User: One side chain stands out on this target, a PepSY domain-containing protein: a phenylalanine on a strand, with an acidic glutamate close by on a loop. The sequence, which may be only one domain of the protein, is:
Target: MKRLATLAIVLAAKTTGAVAQEVDEATVGKINAMLTEMQCEVDPVNIEADDGGYELDDVFCADGQYDIKLDANLAVTEKRKE
The binder is a nanobody, and it starts as:
Starting design: QVQLQESGGGLVQAGGSLRLSCAASGTTLSSYIVGWYRQAPGKEREFVATIGLLGVTRYADSVKGRFTISRDNAKNTVYLQMNSLKPEDTAVYYCAVRTYRDRDKYYWGQGTQVTVSS
How does it sit on that site?

Reply: The phenylalanine is F60 and the glutamate is E41. Both the poses and the rankings here are computed, not measured, so experiments could tell a different story. In the starting model, the binder's I33 in CDR1 packs on F60. In CDR2, L53, L54, G55 and V56 all make backbone hydrogen bonds to E41; V56 also packs across Q39 to E41 and F60 to A62, while R58 reaches A62. In CDR3, Y100 packs on E41, D43 and F60 and hydrogen-bonds to E41, and R103 lies against Q65 and E82. Numbering simply runs along each chain.

User: Take L53S with L54R. What happens to the CDR2 tip?

Reply: Both leucines make backbone hydrogen bonds to the target's E41, and L54 also packs on it. This mutant is level with the starting design by the score, so the start remains the best design so far. S53 adds a side-chain hydrogen bond to E41, and R54 keeps its predecessor's contacts, but Y100 no longer packs on D43. Perhaps the added polar contact and the lost packing offset each other.

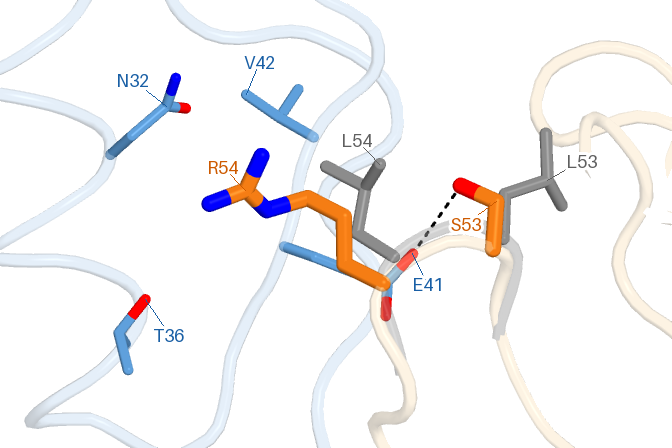
Close-up of L53S and L54R near target residues N32, E41 and V42, with the old side chains in gray, the new ones in orange and the target in blue. Each close-up shows one of several predicted models, with close polar atoms joined by dashes; some don't hold up in repeat predictions, and the text doesn't count them.

User: And L53S paired with V56I?

Reply: L53 offers its backbone hydrogen bond to E41, while V56 has the broad packing surface from Q39 to A62. The pair is inferior by the score, and neither replacement is kept. The model doesn't place either new residue confidently, so there are no new contacts to read. The loss belongs to the pair; nothing here separates the two.

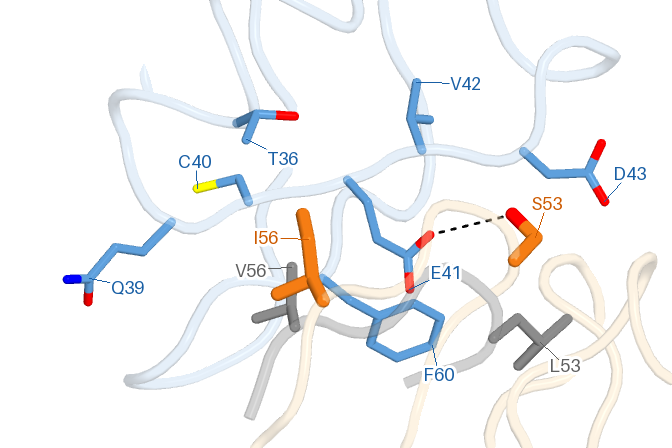
Close-up of L53S and V56I, with target residues including Q39, E41 and F60.

User: Now V56I again, this time with K105P in CDR3.

Reply: V56 is the same broad contact as before, and K105 has no steady contact with the target. This mutant is superior by the score and becomes the best design so far, carrying I56 and P105. I56 touches the same six target residues as V56 and keeps the backbone hydrogen bond to E41. Isoleucine is slightly larger and greasier than valine, which may help it fill that surface, but K105P could also contribute. The gain comes even though R58 loses its hydrogen bond to the backbone of A62 and R103 no longer packs on Q65.

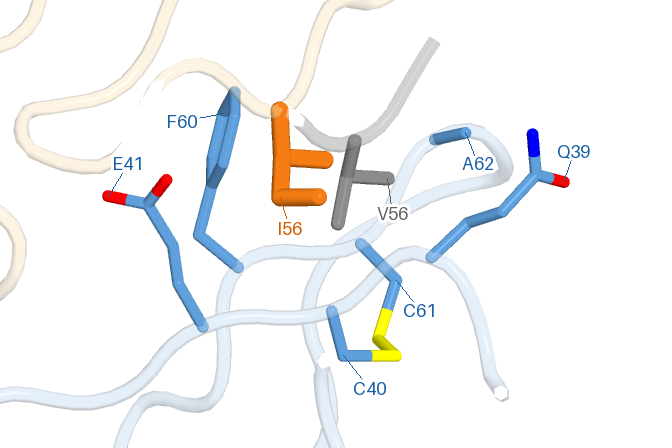
Close-up of V56I against target residues Q39, C40, E41, F60, C61 and A62.

User: What does L54I do on that background?

Reply: L54 packs on E41 and hydrogen-bonds to it through its backbone. The replacement is predicted to weaken binding, so L54 stays. I54 itself makes the same contacts, but neighbouring G55 loses its backbone hydrogen bond to E41. The two side chains are equally greasy and differ only in shape, so a small shift in the loop may be the cost.

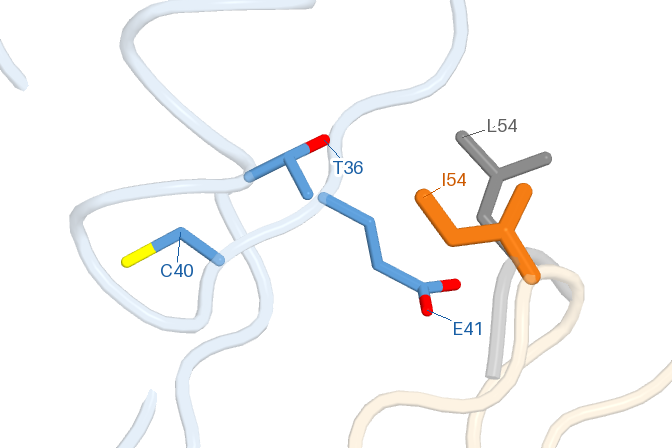
Close-up of L54I beside target residues T36, C40 and E41.

User: Suppose R58 becomes leucine, R58L.

Reply: In the best design so far, R58 packs on A62 and G64 of the target. The leucine mutant is inferior by the score and is set aside. L58 still packs on A62 but meets D63 instead of G64. A greasy side chain gains little from an acidic neighbour, which may be part of the reason.

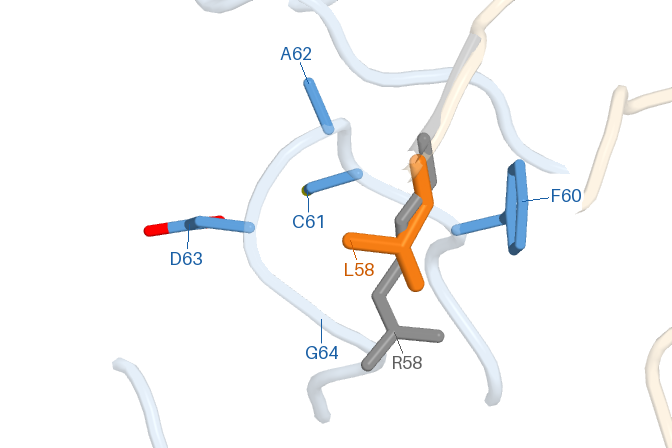
Close-up of R58L near target residues F60, A62, D63 and G64.

User: G55 has no side chain to speak of. What about G55N?

Reply: G55 contributes a backbone hydrogen bond to E41. With asparagine there, the mutant is predicted to bind more weakly, and the glycine is retained. N55 only grazes E41, and the hydrogen bond is gone. The likely reason is size: any side chain here takes up room that glycine leaves free.

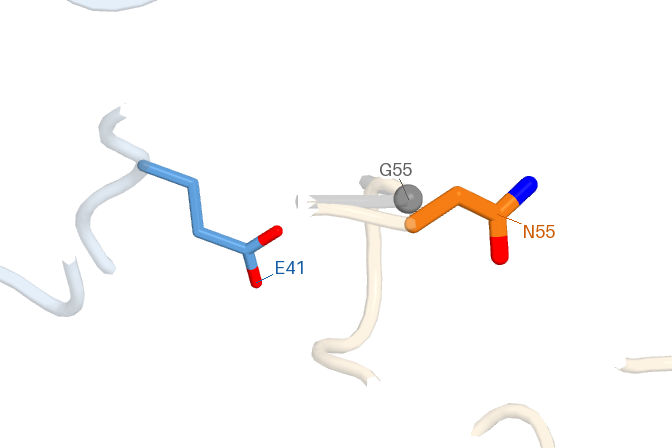
Close-up of G55N at target residue E41.

User: Back to F60. How does I33L compare?

Reply: I33 packs on F60, and so does its replacement. Yet the leucine mutant is far superior by the score and becomes the best design so far. The one listed gain is that R58 now packs on F60 too. Leucine has the same size and greasiness as isoleucine but a different shape, which may suit the ring better. The contacts alone don't account for so large a jump.

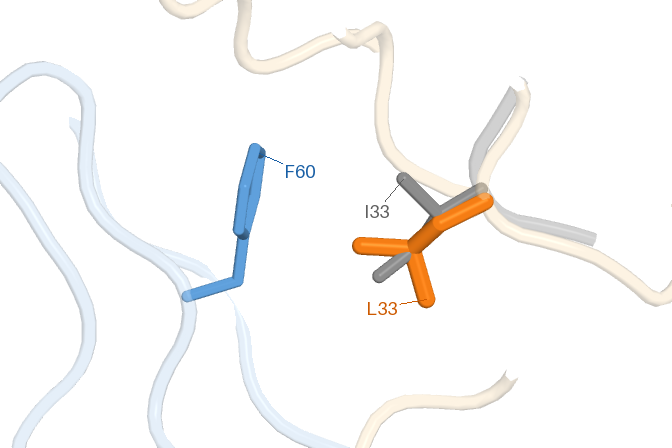
Close-up of I33L against target residue F60.

User: Next, three replacements in CDR2: T50I, L54P and T57S.

Reply: T50 packs on F60, L54 has its contacts with E41, and T57 makes only a faint contact with A62. Together the replacements are predicted to weaken binding severely, and none is adopted. The new residues have no reliable placement in the model. Proline is rigid and could disturb the loop that meets E41, but the trial can't single it out.

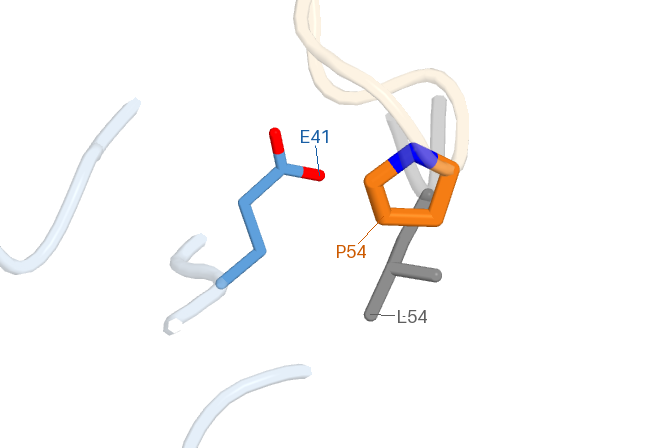
Close-up of L54P beside target residue E41.

User: What if the small G52 becomes tryptophan, G52W?

Reply: G52 lies lightly against E41 and F60. The tryptophan mutant is far inferior by the score, so the glycine remains. W52 isn't modelled with confidence, which leaves its contacts unknown. Crowding is a reasonable guess, since the largest side chain replaces the smallest at a close approach.

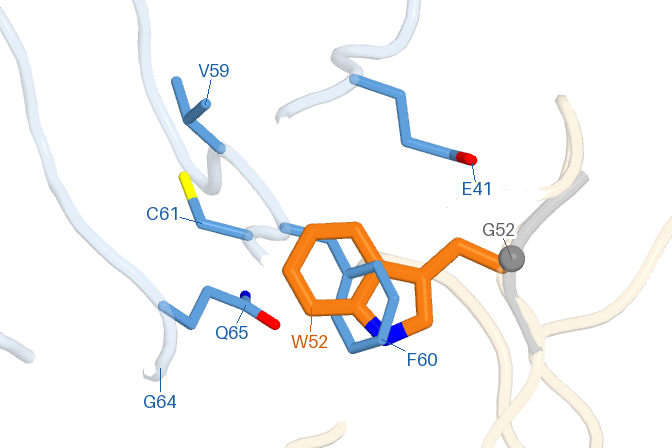
G52W laid onto the earlier design's pose, with target residues including E41, F60 and Q65.

User: Try T50I with two arginine changes in CDR3, R98G and R103W.

Reply: T50 packs on F60, R98 hydrogen-bonds to Q65, and R103 packs on Q65 and E82 while forming a salt bridge with E82. This mutant is predicted to bind far more weakly and is dropped. I50 still packs on F60, but G98 and W103 have no steady target contact, and Y100 loses its packing on V42. Losing two positive charges and their polar contacts may explain much of the fall, though the three changes aren't tested apart.

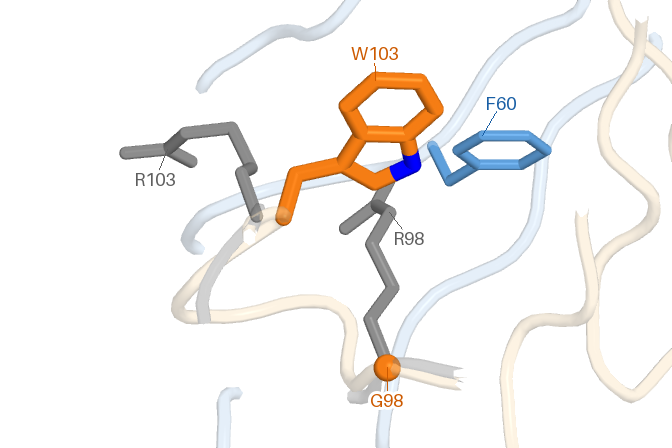
Close-up of R98G and R103W near target residue F60, with the old binder laid onto the new pose.

User: And Y100S together with R101S?

Reply: Y100 is a busy residue: it packs on E41, V42, D43 and F60, hydrogen-bonds to E41, and makes a backbone hydrogen bond to Q65. R101 comes only loosely near D58. The double mutant is far inferior by the score, and both original residues stay. Neither serine is placed confidently. Serine is too small to replace tyrosine's ring, a plausible cause, but R101S changes at the same time.

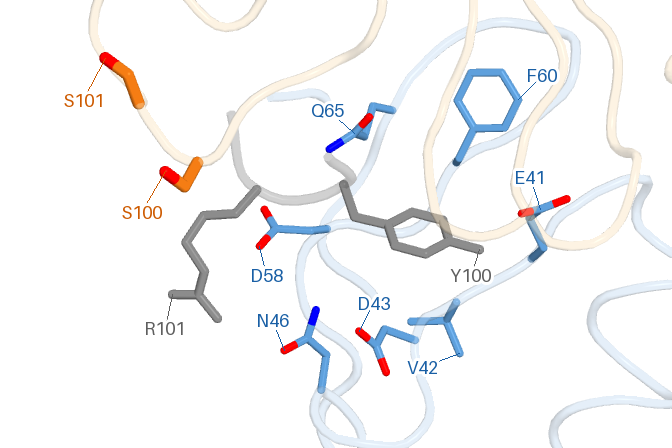
Y100S and R101S laid onto the earlier design's pose, with target residues including E41, D43, D58 and F60.

User: At position 33, what about a polar side chain, L33N?

Reply: L33 packs on F60. Asparagine is predicted to weaken binding by a wide margin, so L33 is kept. The model gives N33 no dependable position. The likely trouble is polarity: asparagine is a poor partner for a greasy aromatic ring.

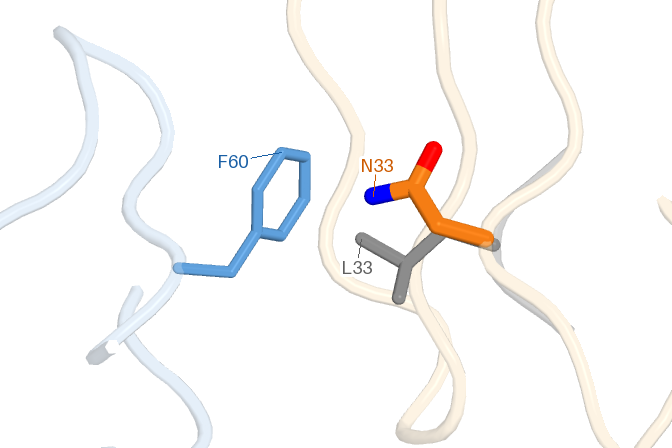
L33N laid onto the earlier design's pose, facing target residue F60.

User: Can threonine stand in for the tyrosine, Y100T?

Reply: Here Y100, with its packing on E41, V42, D43 and F60 and its hydrogen bonds to E41 and Q65, is changed alone. The mutant is far inferior by the score, and Y100 remains. T100 keeps only the backbone hydrogen bond to Q65. Threonine has a hydroxyl but no ring, so the lost packing probably matters.

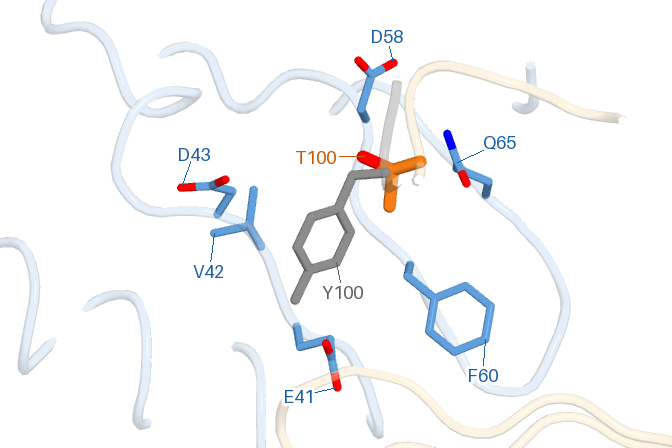
Close-up of Y100T among target residues E41, V42, D43, F60 and Q65.

User: S31R puts a positive charge in CDR1. Does it matter?

Reply: S31 has no steady contact with the target. The mutant is on a par with the best design so far, which stays unchanged. R31 finds no steady contact either, which fits the flat result.

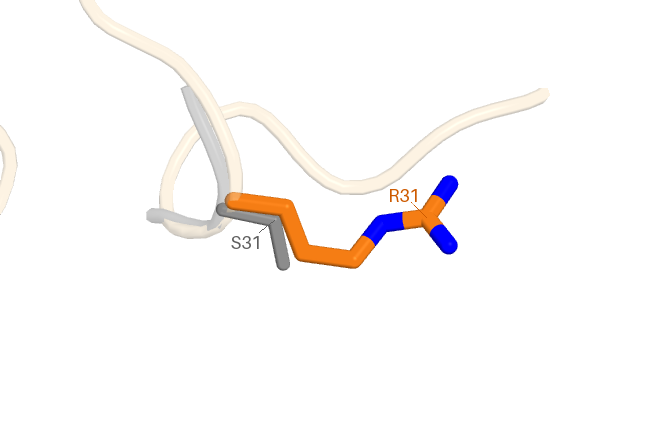
Close-up of S31R, with no target residue near enough to be drawn.

User: Then S31R combined with L54R and R58A?

Reply: S31 touches nothing, L54 packs on and hydrogen-bonds to E41, and R58 packs on F60, A62 and G64. The triple mutant is superior by the score and becomes the best design so far, with all three replacements carried forward. R54 keeps the backbone hydrogen bond and packs on N32 as well as E41, while A58 still packs on F60 and A62 but gives up G64. Arginine's length and positive charge may suit a site beside E41. S31R alone makes no difference, so the gain probably involves L54R, R58A or the combination; which one is unresolved.

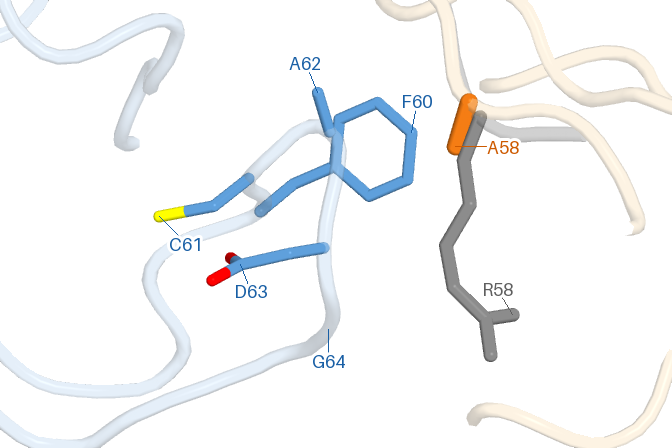
Close-up of R58A near target residues F60, A62, D63 and G64.

User: Now L33E, G55S and R101L at once.

Reply: L33 packs on F60, G55 makes its backbone hydrogen bond to E41, and R101 now forms a salt bridge with D58. The mutant is predicted to bind far more weakly, and all three replacements are rejected. None of the new residues has a trustworthy pose. Leucine can't form R101's salt bridge, and a charged glutamate suits F60 poorly, but their shares of the loss can't be told apart.

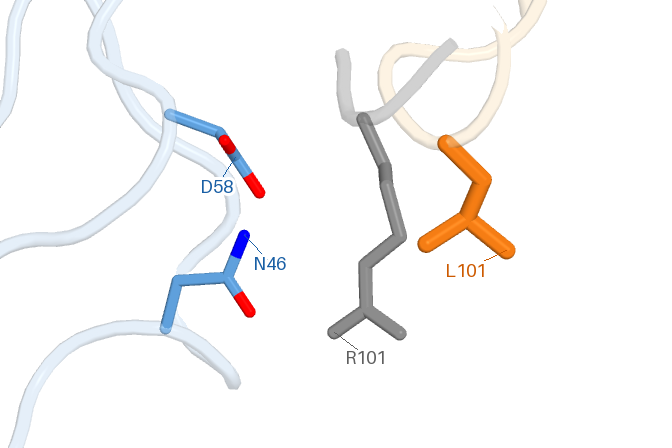
R101L laid onto the earlier design's pose, near target residues N46 and D58.

User: What about a greasy side chain in place of the tyrosine, Y100I?

Reply: Y100 still has its full set of contacts with E41, V42, D43, F60 and Q65. Isoleucine is far inferior by the score, so the tyrosine holds its place. I100 packs on F60 and D58 and keeps the backbone hydrogen bond to Q65, but loses every contact with E41, V42 and D43. Greasiness alone seems not to be enough; isoleucine lacks both the ring and the hydroxyl.

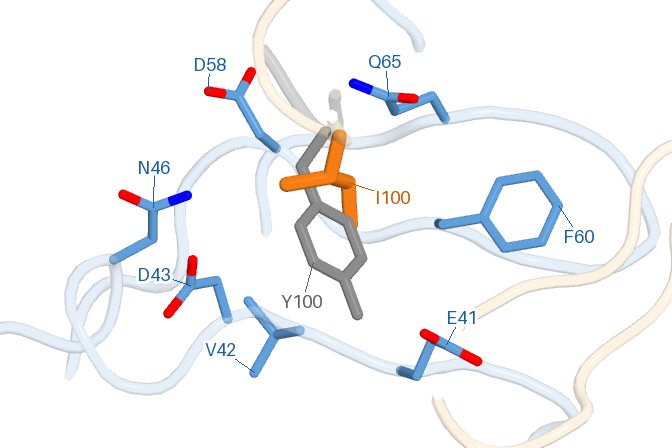
Close-up of Y100I among target residues E41, D43, D58, F60 and Q65.

User: Which design comes out on top, and how does it compare with the start?

Reply: It is the S31R, L54R and R58A mutant, which also carries V56I, K105P and I33L. It is far superior to the starting design by the score, and its predicted interface is confident.
Final design: QVQLQESGGGLVQAGGSLRLSCAASGTTLSRYLVGWYRQAPGKEREFVATIGLRGITAYADSVKGRFTISRDNAKNTVYLQMNSLKPEDTAVYYCAVRTYRDRDPYYWGQGTQVTVSS

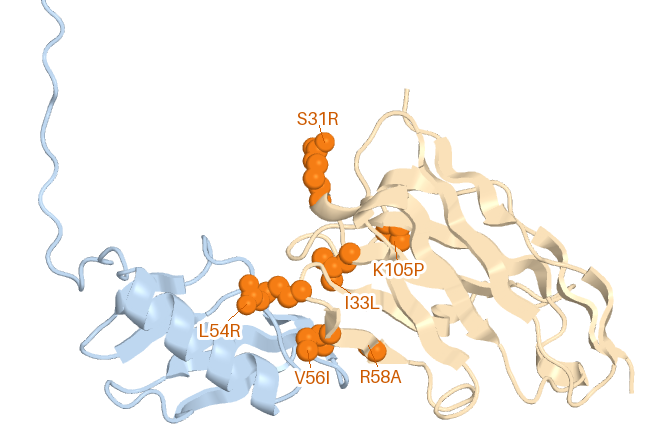
The whole final complex, with the target in pale blue, the binder in pale orange and the side chains that differ from the start as orange spheres.

User: So what does this target want from a binder?

Reply: The predictions favor a greasy contact on F60, framed by polar and charged contacts. At position 33, they favor leucine over isoleucine, and asparagine fares badly. Position 100 wants tyrosine: threonine and isoleucine each fail alone, so neither a hydroxyl nor greasiness suffices by itself.

In CDR2, a branched greasy residue suits position 56, with isoleucine in the final design, though its gain arrived alongside K105P. Glycine is favored at 52 and 55, where tryptophan and asparagine, respectively, do worse. At 54, isoleucine is a poor swap for leucine, while arginine belongs to a winning combination. At 58, leucine loses to arginine, and alanine is accepted in that same combination. L53 meets E41 through its backbone, and the evidence on serine there is mixed.

The CDR3 arginines are best kept: R98 and R103 meet Q65, and R101 pairs with D58. Every mutant that loses one does far worse, though always with other changes. Position 31 looks free.

What to avoid, then, is polarity at 33, bulk at 52, a side chain at 55, and anything that costs Y100 its hold on E41 and F60.